Antibody recognition of a winged helix-turn-helix domain

A phenylalanine on a strand of the target, a winged helix-turn-helix domain-containing protein from Gammaproteobacteria, offers its ring to both chains of an antibody Fv. Beside it lies a helix with small alanines set among larger and charged side chains. All structures and binding effects described here come from computation, and none is an experimental observation.

Target sequence: MTEPLPTSAKAQRERLFAYLLAHHQINTADCRSKLDILHPPARVLELRRQGHRIYTHWETIDTGKAKHRIGRYVLFSEGGE

Starting Fv: VH: QVQLVQSGAEVKKPGSSVKVSCKASGYDARKSVWHWVRQAPGQGLEWIGYILFIIRLTEYNQNFKDKATITADESTNTAYMELSSLRSEDTAFYFCARFTTESRYWGQGTTVTVSS VL: DIQLTQSPSSLSASVGDRVTMSCKSSQSLSLVNKFLTPLAWYQQKPGKAPKLLIYWASNLQSGVPSRFSGSGSGTDFTLTISSLQPEDIATYYCHQYSGKYTFGGGTKLEIK

In silico complex, binder last:
Amino acid sequence: MTEPLPTSAKAQRERLFAYLLAHHQINTADCRSKLDILHPPARVLELRRQGHRIYTHWETIDTGKAKHRIGRYVLFSEGGE
Amino acid sequence: QVQLVQSGAEVKKPGSSVKVSCKASGYDARKSVWHWVRQAPGQGLEWIGYILFIIRLTEYNQNFKDKATITADESTNTAYMELSSLRSEDTAFYFCARFTTESRYWGQGTTVTVSS
Amino acid sequence: DIQLTQSPSSLSASVGDRVTMSCKSSQSLSLVNKFLTPLAWYQQKPGKAPKLLIYWASNLQSGVPSRFSGSGSGTDFTLTISSLQPEDIATYYCHQYSGKYTFGGGTKLEIK
Repeated sequence: MTEPLPTSAKAQRERLFAYLLAHHQINTADCRSKLDILHPPARVLELRRQGHRIYTHWETIDTGKAKHRIGRYVLFSEGGE
Repeated sequence: QVQLVQSGAEVKKPGSSVKVSCKASGYDARKSVWHWVRQAPGQGLEWIGYILFIIRLTEYNQNFKDKATITADESTNTAYMELSSLRSEDTAFYFCARFTTESRYWGQGTTVTVSS
Repeated sequence: DIQLTQSPSSLSASVGDRVTMSCKSSQSLSLVNKFLTPLAWYQQKPGKAPKLLIYWASNLQSGVPSRFSGSGSGTDFTLTISSLQPEDIATYYCHQYSGKYTFGGGTKLEIK
């Protein structure tokens, strides 16, 4: 029951936007692991250009060995006039 | 204008199954999250689960994980919810709904009655 | 698993009264702990689908009368009707959408 995920930027944006509609937020690690998006900030920028209001919150992840700064994206409202 | 039209009322016996449909018009279903919600007589609202059409992603309330199956047919812009192994406590009014961040669109509801 | 507890379960008031009702969450609802609160309020009349009144805890949905307002954050939320009208007879539900979706048990509002 596993289909390959398309790799185009358009396909990645569609997956990201659909996920944000359902879950309202996602961090960059989950963009990679759940949606197969290697460069989430680029896809988010493109979605913002389409008129969607997406906020970035920076969070610190402590892996026990180091602290890492990771983005969390929150969909406040969709554009689409 | 977005409209969600559900299939008609169902009367079922315990142990059987039912499949409720929800056809959308006036909107691109791929850009929406489709939810199913039920309401037993005199009771509150209970979320069952959703499907994202574009990637066929489903999520379920844990209480419905082995009871409900949500599917979709993109070519007909229709979502389906199937309930299996029906019991009398499954008697309820079932809504499909399209949620966005700022909008909630609801179907007219479908009554499912389970009686011995 | 987030539970929403609404109180009172029923409420009776007169036209023109200020009406308040409560929704309490078992866990804080703030996304990223401060900016957005994924809590909605619905009005439902018998035999009808719920109607969205308030989203993001305090944002009034388009077309909803300004006498409705939402407030609160974290775990404690309030829906207020500033001057009750006869058409406001309904059951009101809170709803959280910060992951899994949960509805409160409802507050039934009646006019004396």

The prefixes H: and L: mark the antibody's heavy and light chains, each numbered sequentially, and residues without a prefix belong to the target. At the start, that phenylalanine, Phe76, touches L:Leu36, L:Trp56 and H:Thr101. CDR-H1 and CDR-H2 cover the helix from Glu14 to His23, CDR-L3 holds the loop residue His24, and CDR-H3 reaches Glu78. Each variant is made from the baseline, the best design up to that point, and compared with it.

1. L:V32I scores level with the baseline and is not kept. This CDR-L1 position rests on the strand residue His57 as either valine or isoleucine, while nearby L:Phe35 loses contact with Tyr55. The extra carbon finds no new partner, which suggests that valine already supplies what the spot needs.

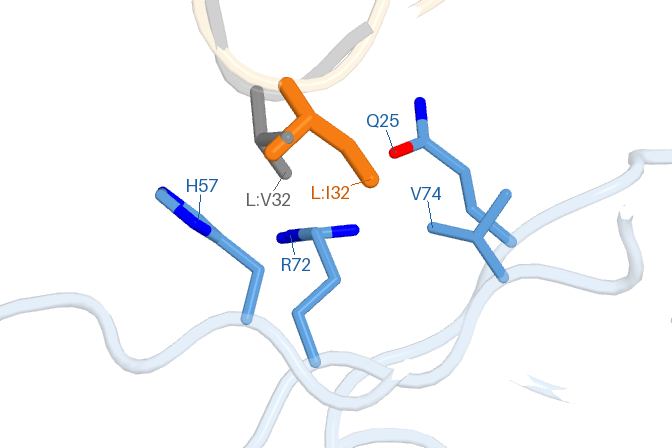
L:V32I is shown near Gln25, His57, Arg72 and Val74, with the old side chain in gray, the new one in orange and target residues in blue. In every panel, a dashed line is a polar contact in that particular model; a bond that most other predictions lack is treated as absent in the text.

2. H:V33P is predicted to boost binding and becomes the baseline. Proline in CDR-H1 covers Leu21 and Ala22 just as valine does, and H:Thr101 gives up its hydrogen bonds to Glu78, so the contacts do not explain the gain. Both side chains are compact and nonpolar, a natural match for this part of the helix. Proline also restricts the backbone, though any benefit from that is conjecture.

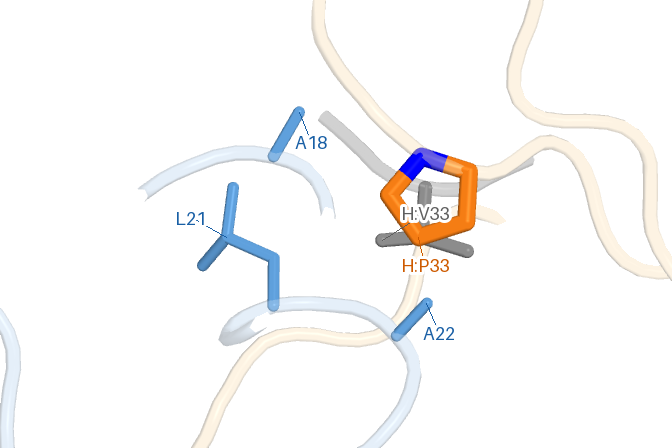
H:V33P is shown with Ala18, Leu21 and Ala22.

3. With H:L57E, the Fv is expected to be a stronger binder, and the mutation is carried forward. Leucine at this CDR-H2 position leans on Tyr19, whereas glutamate lies against His23 and forms a hydrogen bond with it. A carboxylate is a good partner for an imidazole, and this pairing probably outweighs the loss of the leucine contact and of H:Thr101's contact with Leu75.

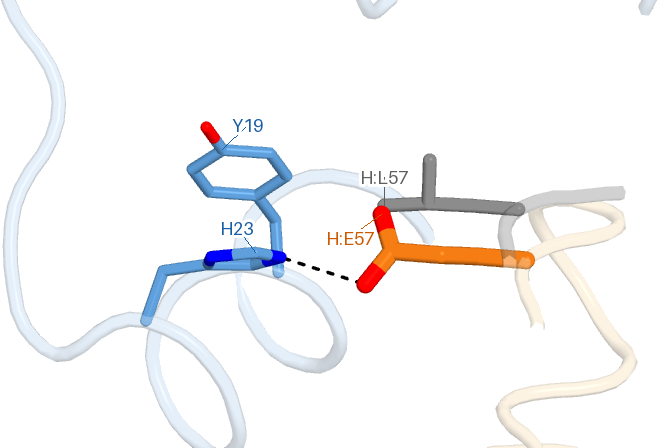
H:L57E is shown with Tyr19 and His23.

4. H:R56L leaves predicted binding essentially unchanged, so arginine stays. In CDR-H2 it only grazes Glu3 and Leu5 near the target's N-terminus, and leucine merely brushes Thr2. With so little contact, the exchange of a charge for a hydrocarbon seems to matter little.

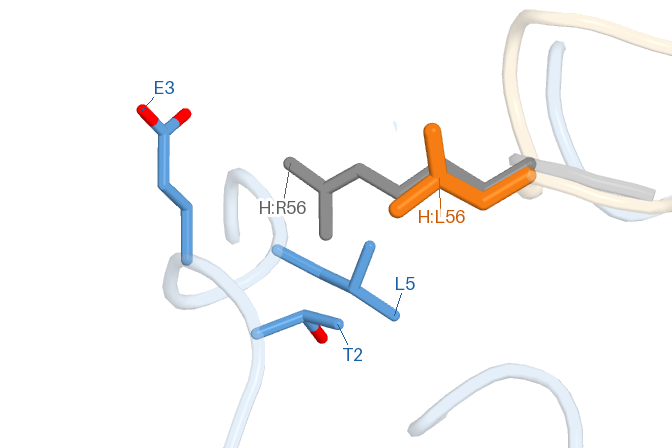
H:R56L is shown with Thr2, Glu3 and Leu5.

5. L:Y97F scores neither above nor below the baseline and is set aside. Either ring at this CDR-L3 position lies against His24, and the hydrogen bond to that histidine survives because it comes from the antibody's backbone. Around His24, L:Tyr101 gains a hydrogen bond and L:Trp56 loses contact. The hydroxyl of L:Tyr97 appears dispensable.

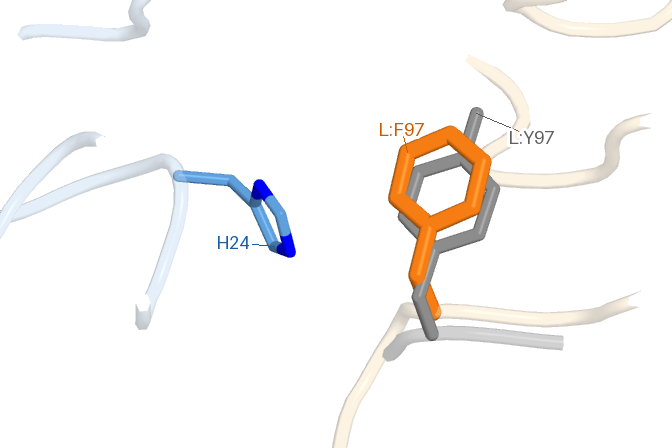
L:Y97F is shown with His24.

6. H:K31M is expected to bind about as well as the baseline, which stands. The CDR-H1 lysine forms a salt bridge with Glu14 but also sits near the like charge of Lys10. Methionine keeps the packing on Glu14 and removes both attraction and repulsion, which may roughly cancel. In CDR-H3, H:Thr101 gains contacts with Leu75, Phe76 and Glu78, while H:Arg98 loses a salt bridge to Glu78.

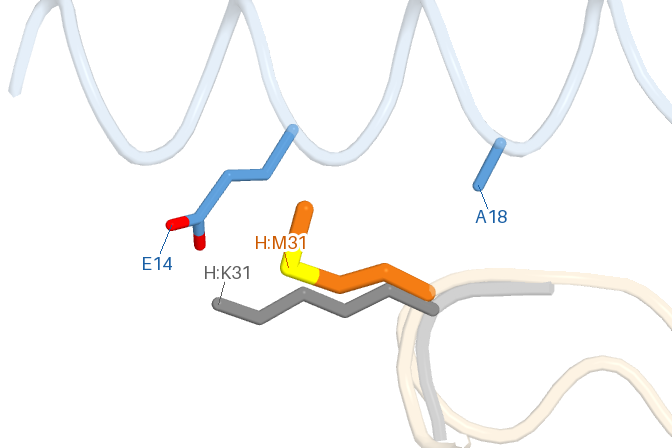
H:K31M is shown with Glu14 and Ala18.

7. The combination H:D28N/H:P33V/L:Y97S scores on a par with the baseline and is not adopted. Position H:28 in CDR-H1 has no stable target contact in either form. The restored H:Val33 touches Ala22 but not Leu21, while L:Ser97 keeps the packing and backbone bond to His24 and adds a side-chain hydrogen bond. That bond might offset the removal of proline, but the effects cannot be separated. A ring at L:97 seems unnecessary in this setting.

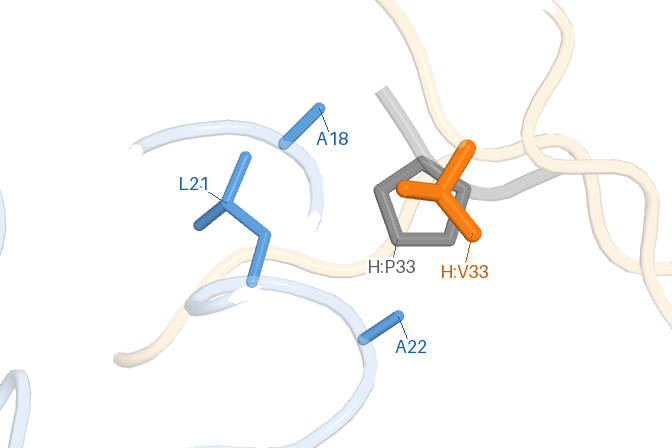
H:P33V is shown with Ala18, Leu21 and Ala22.

8. H:L52Q/H:I54E is predicted to diminish binding sharply and is discarded. In the baseline, these CDR-H2 residues lay hydrocarbon on the helix, H:Leu52 on Ala18 and H:Ile54 on Glu14. Glutamine touches Ala18 and Ala22 and bonds to the Ala18 backbone, while glutamate leaves Glu14 for Ala18. Polar groups pay to shed water, and an alanine methyl offers little in return; an acid close to Glu14 may add repulsion. Either mutation could carry most of the penalty. The H:Arg98 salt bridge to Glu78 and the L:Tyr101 bond to the Ala22 backbone also disappear.

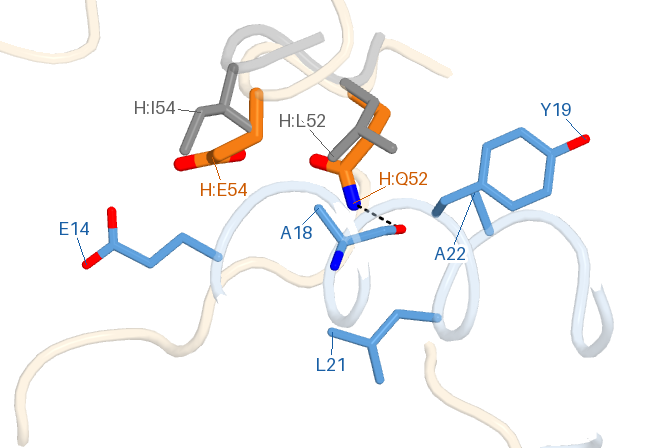
H:L52Q/H:I54E is shown with Glu14, Ala18, Tyr19, Leu21 and Ala22.

9. H:S32Y/H:I55L scores above the baseline and replaces it. In CDR-H1, serine scarcely reaches Leu21, whereas tyrosine packs against it. In CDR-H2, leucine keeps isoleucine's contacts with Arg15 and Tyr19 and adds Ala18. Fuller nonpolar coverage of the helix is the likely cause, although neither mutation is tested alone. H:Thr101 regains its backbone bond to Glu78. The H:Arg98 and L:Tyr101 interactions lost in variant 8 are lost here too, so their absence is unlikely to explain that earlier drop.

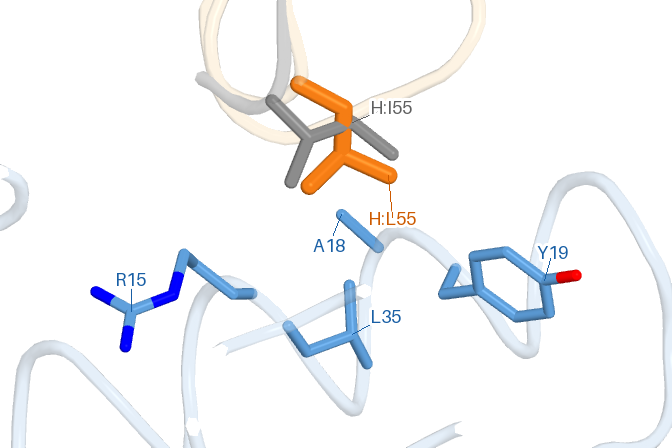
H:I55L is shown with Arg15, Ala18, Tyr19 and Leu35.

10. H:Y50F makes no appreciable difference to predicted binding, and tyrosine is retained. Both rings rest on Ala22 from CDR-H2, and H:Leu55 picks up a contact with Leu35. The tyrosine's hydrogen bond to His23, present in the starting design, is already absent from this baseline, so removing the hydroxyl presumably costs little.

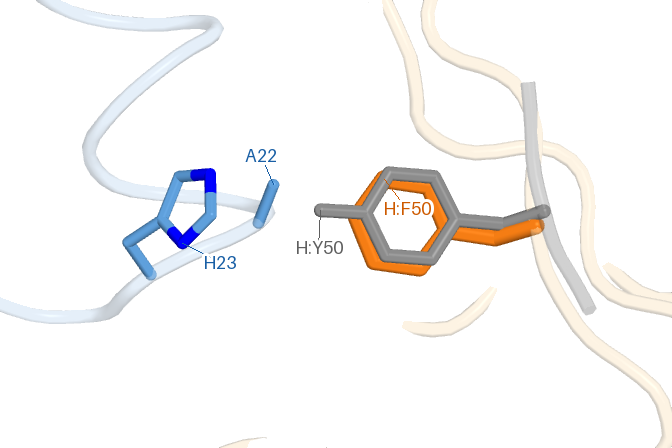
H:Y50F is shown with Ala22 and His23.

11. H:K31Y/H:L55Y is expected to be a weaker binder and goes no further. H:Tyr31 replaces the salt bridge to Glu14 with a hydrogen bond and reaches Ala18. H:Tyr55 keeps leucine's partners, adds Leu35 and bonds to the Arg15 backbone. Yet H:Ile54 loses Glu14, and H:Glu57 no longer packs on His23. The bulky rings may displace their neighbors, an example of how new contacts at the mutated positions can accompany a poorer overall fit.

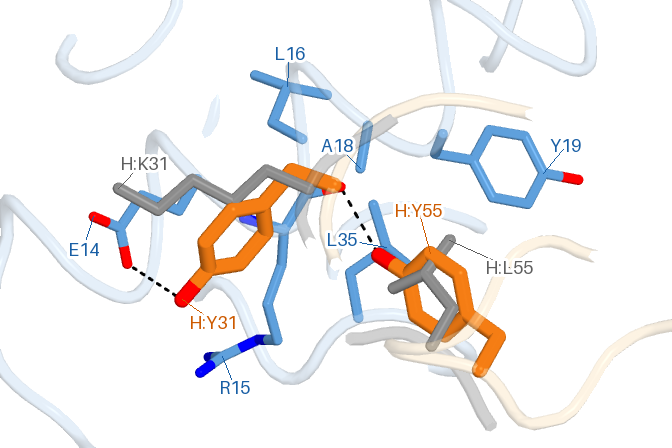
H:K31Y/H:L55Y is shown with Glu14, Arg15, Ala18, Tyr19 and Leu35.

12. H:E102H scores much the same as the baseline and is left out. The CDR-H3 glutamate touches Ser77 and bonds to the backbone of Glu78, at the price of bringing like charges together. Histidine packs on both residues and removes the repulsion but loses the hydrogen bond, plausibly an even trade. New contacts from H:Tyr32 to Phe17 and from H:Thr101 to Phe76 do not tip the balance.

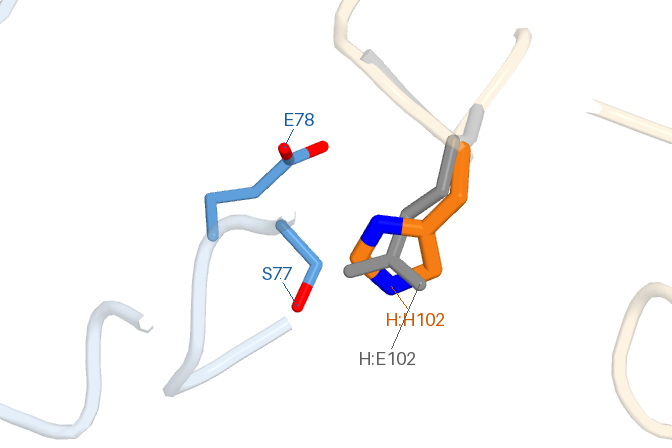
H:E102H is shown with Ser77 and Glu78.

13. H:L55A/L:L31M/L:F35Y scores below the baseline and is dropped. Alanine abandons the packing of H:Leu55 on Arg15, Ala18 and Tyr19 and only skims Leu35. In CDR-L1, methionine adds Gln25 to the existing His24 contact, while tyrosine loses the phenylalanine's hold on Tyr55. The uncovered helix surface is the likeliest cause, despite new contacts from neighboring CDR-H2 residues, but the light-chain mutations may contribute.

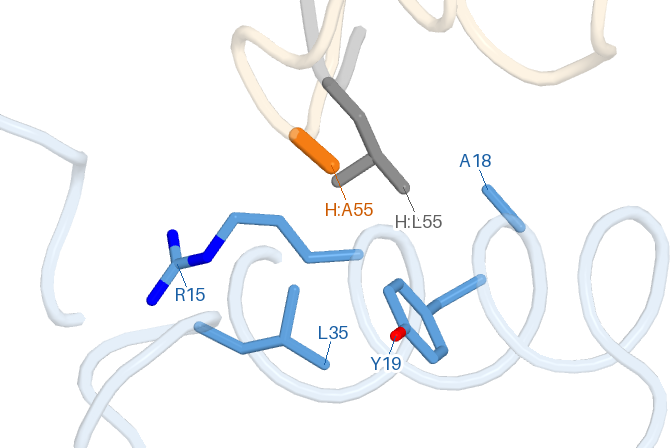
H:L55A is shown with Arg15, Ala18, Tyr19 and Leu35.

14. H:T101V is predicted neither to boost nor to diminish binding, so threonine remains. Swapping hydroxyl for methyl in CDR-H3 removes the side-chain hydrogen bond to Glu78, preserves the backbone one and adds packing on Leu75 and Ser77. This spot, where strand meets loop, appears to accept polar or nonpolar contact from a small branched residue.

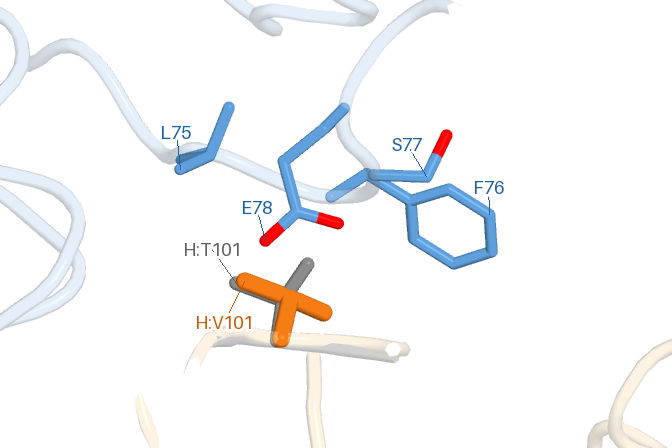
H:T101V is shown with Leu75, Phe76, Ser77 and Glu78.

15. With L:F35L, the expected binding strength holds steady, and the baseline is unchanged. Phenylalanine in CDR-L1 lies on Tyr55, whereas leucine settles on His57. One modest contact with the strand replaces another, suggesting that an aromatic pairing with Tyr55 is not required.

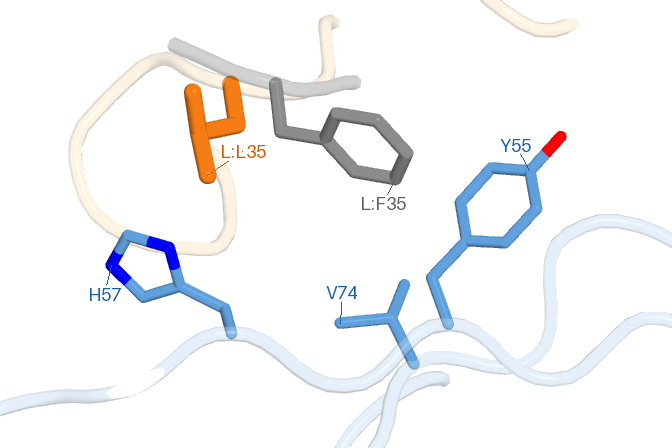
L:F35L is shown with Tyr55, His57 and Val74.

16. H:S103Y/L:K34P scores about even with the baseline and is not carried forward. The CDR-H3 serine has no lasting target contact, while tyrosine reaches Glu78 and Glu81 and bonds to the Gly79 backbone. Position L:34 in CDR-L1 stays clear of the target as lysine or proline. The added contacts bring no net gain, perhaps because the glycine-rich C-terminal tail is mobile and costly to hold still.

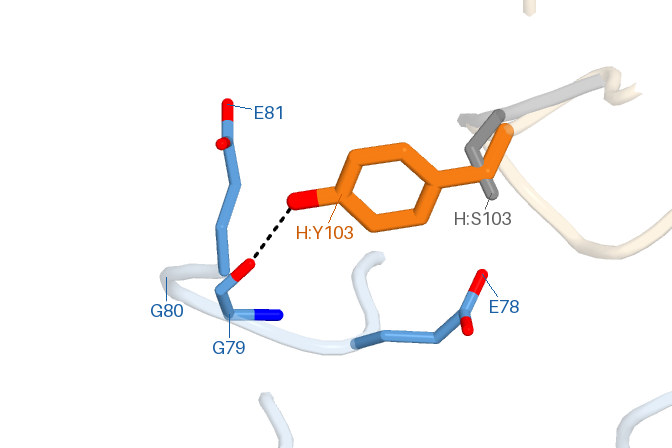
H:S103Y is shown with Glu78, Gly79, Gly80 and Glu81.

17. H:K31L/H:E102Q/H:R104S is predicted to boost binding and becomes the baseline. H:Leu31 packs on Glu14, and the salt bridge passes from the lost lysine to H:Arg30, although that arginine nears Lys10 and H:Asp28 nears Glu14. H:Gln102 packs on Ser77 and Glu78 and keeps the bond to the Glu78 backbone without the like charge, combining what glutamate and histidine each offer. Position H:104 in CDR-H3 has no settled contact before or after. These changes plausibly outweigh losses such as L:Leu36 on Val74 and H:Thr101's backbone bond to Glu78, but no mutation can be credited individually.

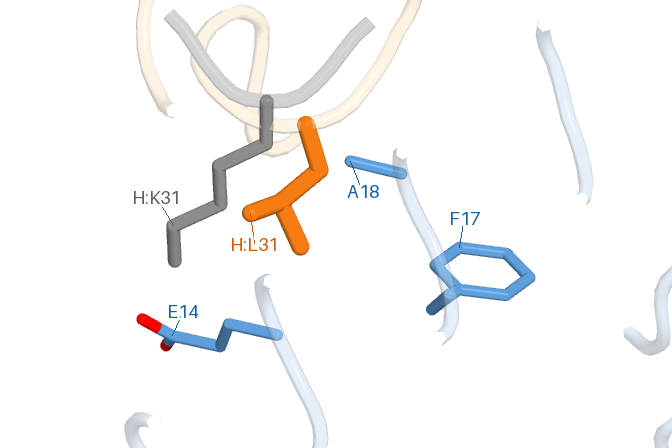
H:K31L is shown with Glu14, Phe17 and Ala18.

Variant 17 is the best design overall. It scores far above the starting Fv, and its interface is predicted with confidence. It carries H:K31L/H:S32Y/H:V33P/H:I55L/H:L57E/H:E102Q/H:R104S, with the light chain unchanged.

Final Fv: VH: QVQLVQSGAEVKKPGSSVKVSCKASGYDARLYPWHWVRQAPGQGLEWIGYILFILRETEYNQNFKDKATITADESTNTAYMELSSLRSEDTAFYFCARFTTQSSYWGQGTTVTVSS VL: DIQLTQSPSSLSASVGDRVTMSCKSSQSLSLVNKFLTPLAWYQQKPGKAPKLLIYWASNLQSGVPSRFSGSGSGTDFTLTISSLQPEDIATYYCHQYSGKYTFGGGTKLEIK

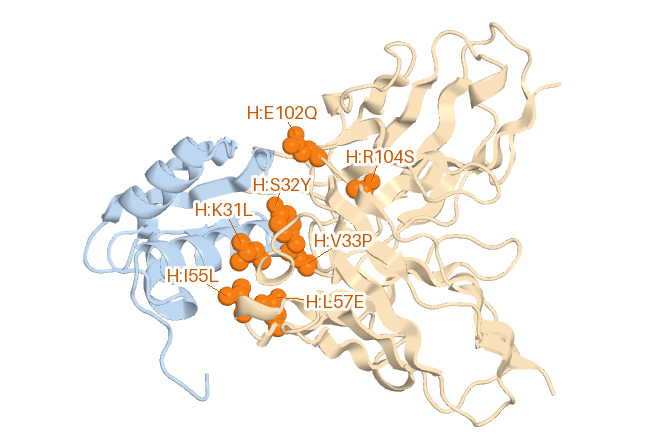
The final complex is shown with the target in pale blue, the antibody in pale orange and the side chains that differ from the start as orange spheres.

The predictions favor close nonpolar coverage of the target's helix: tyrosine at H:32 over Phe17 and Leu21, proline at H:33 over Leu21 and Ala22, and medium-sized aliphatic residues at H:31, H:52, H:54 and H:55 along Glu14, Arg15, Ala18 and Tyr19. At the margins they favor matched polar partners, with glutamate at H:57 for His23, a nearby positive charge for Glu14, and neutral glutamine at H:102 beside Glu78. Several of these preferences rest on combined mutations.

Phe76 remains held by L:Leu36, L:Tyr55 and L:Trp56, and His24 by L:Tyr97 and L:Tyr101. Of these positions only L:97 is varied, and it appears tolerant as long as its backbone bond persists. The predictions argue most strongly against the polar and acidic pair at H:52 and H:54, and also against variants with a much smaller or bulkier side chain at H:55. The mutations tried near the target's termini offer no predicted advantage.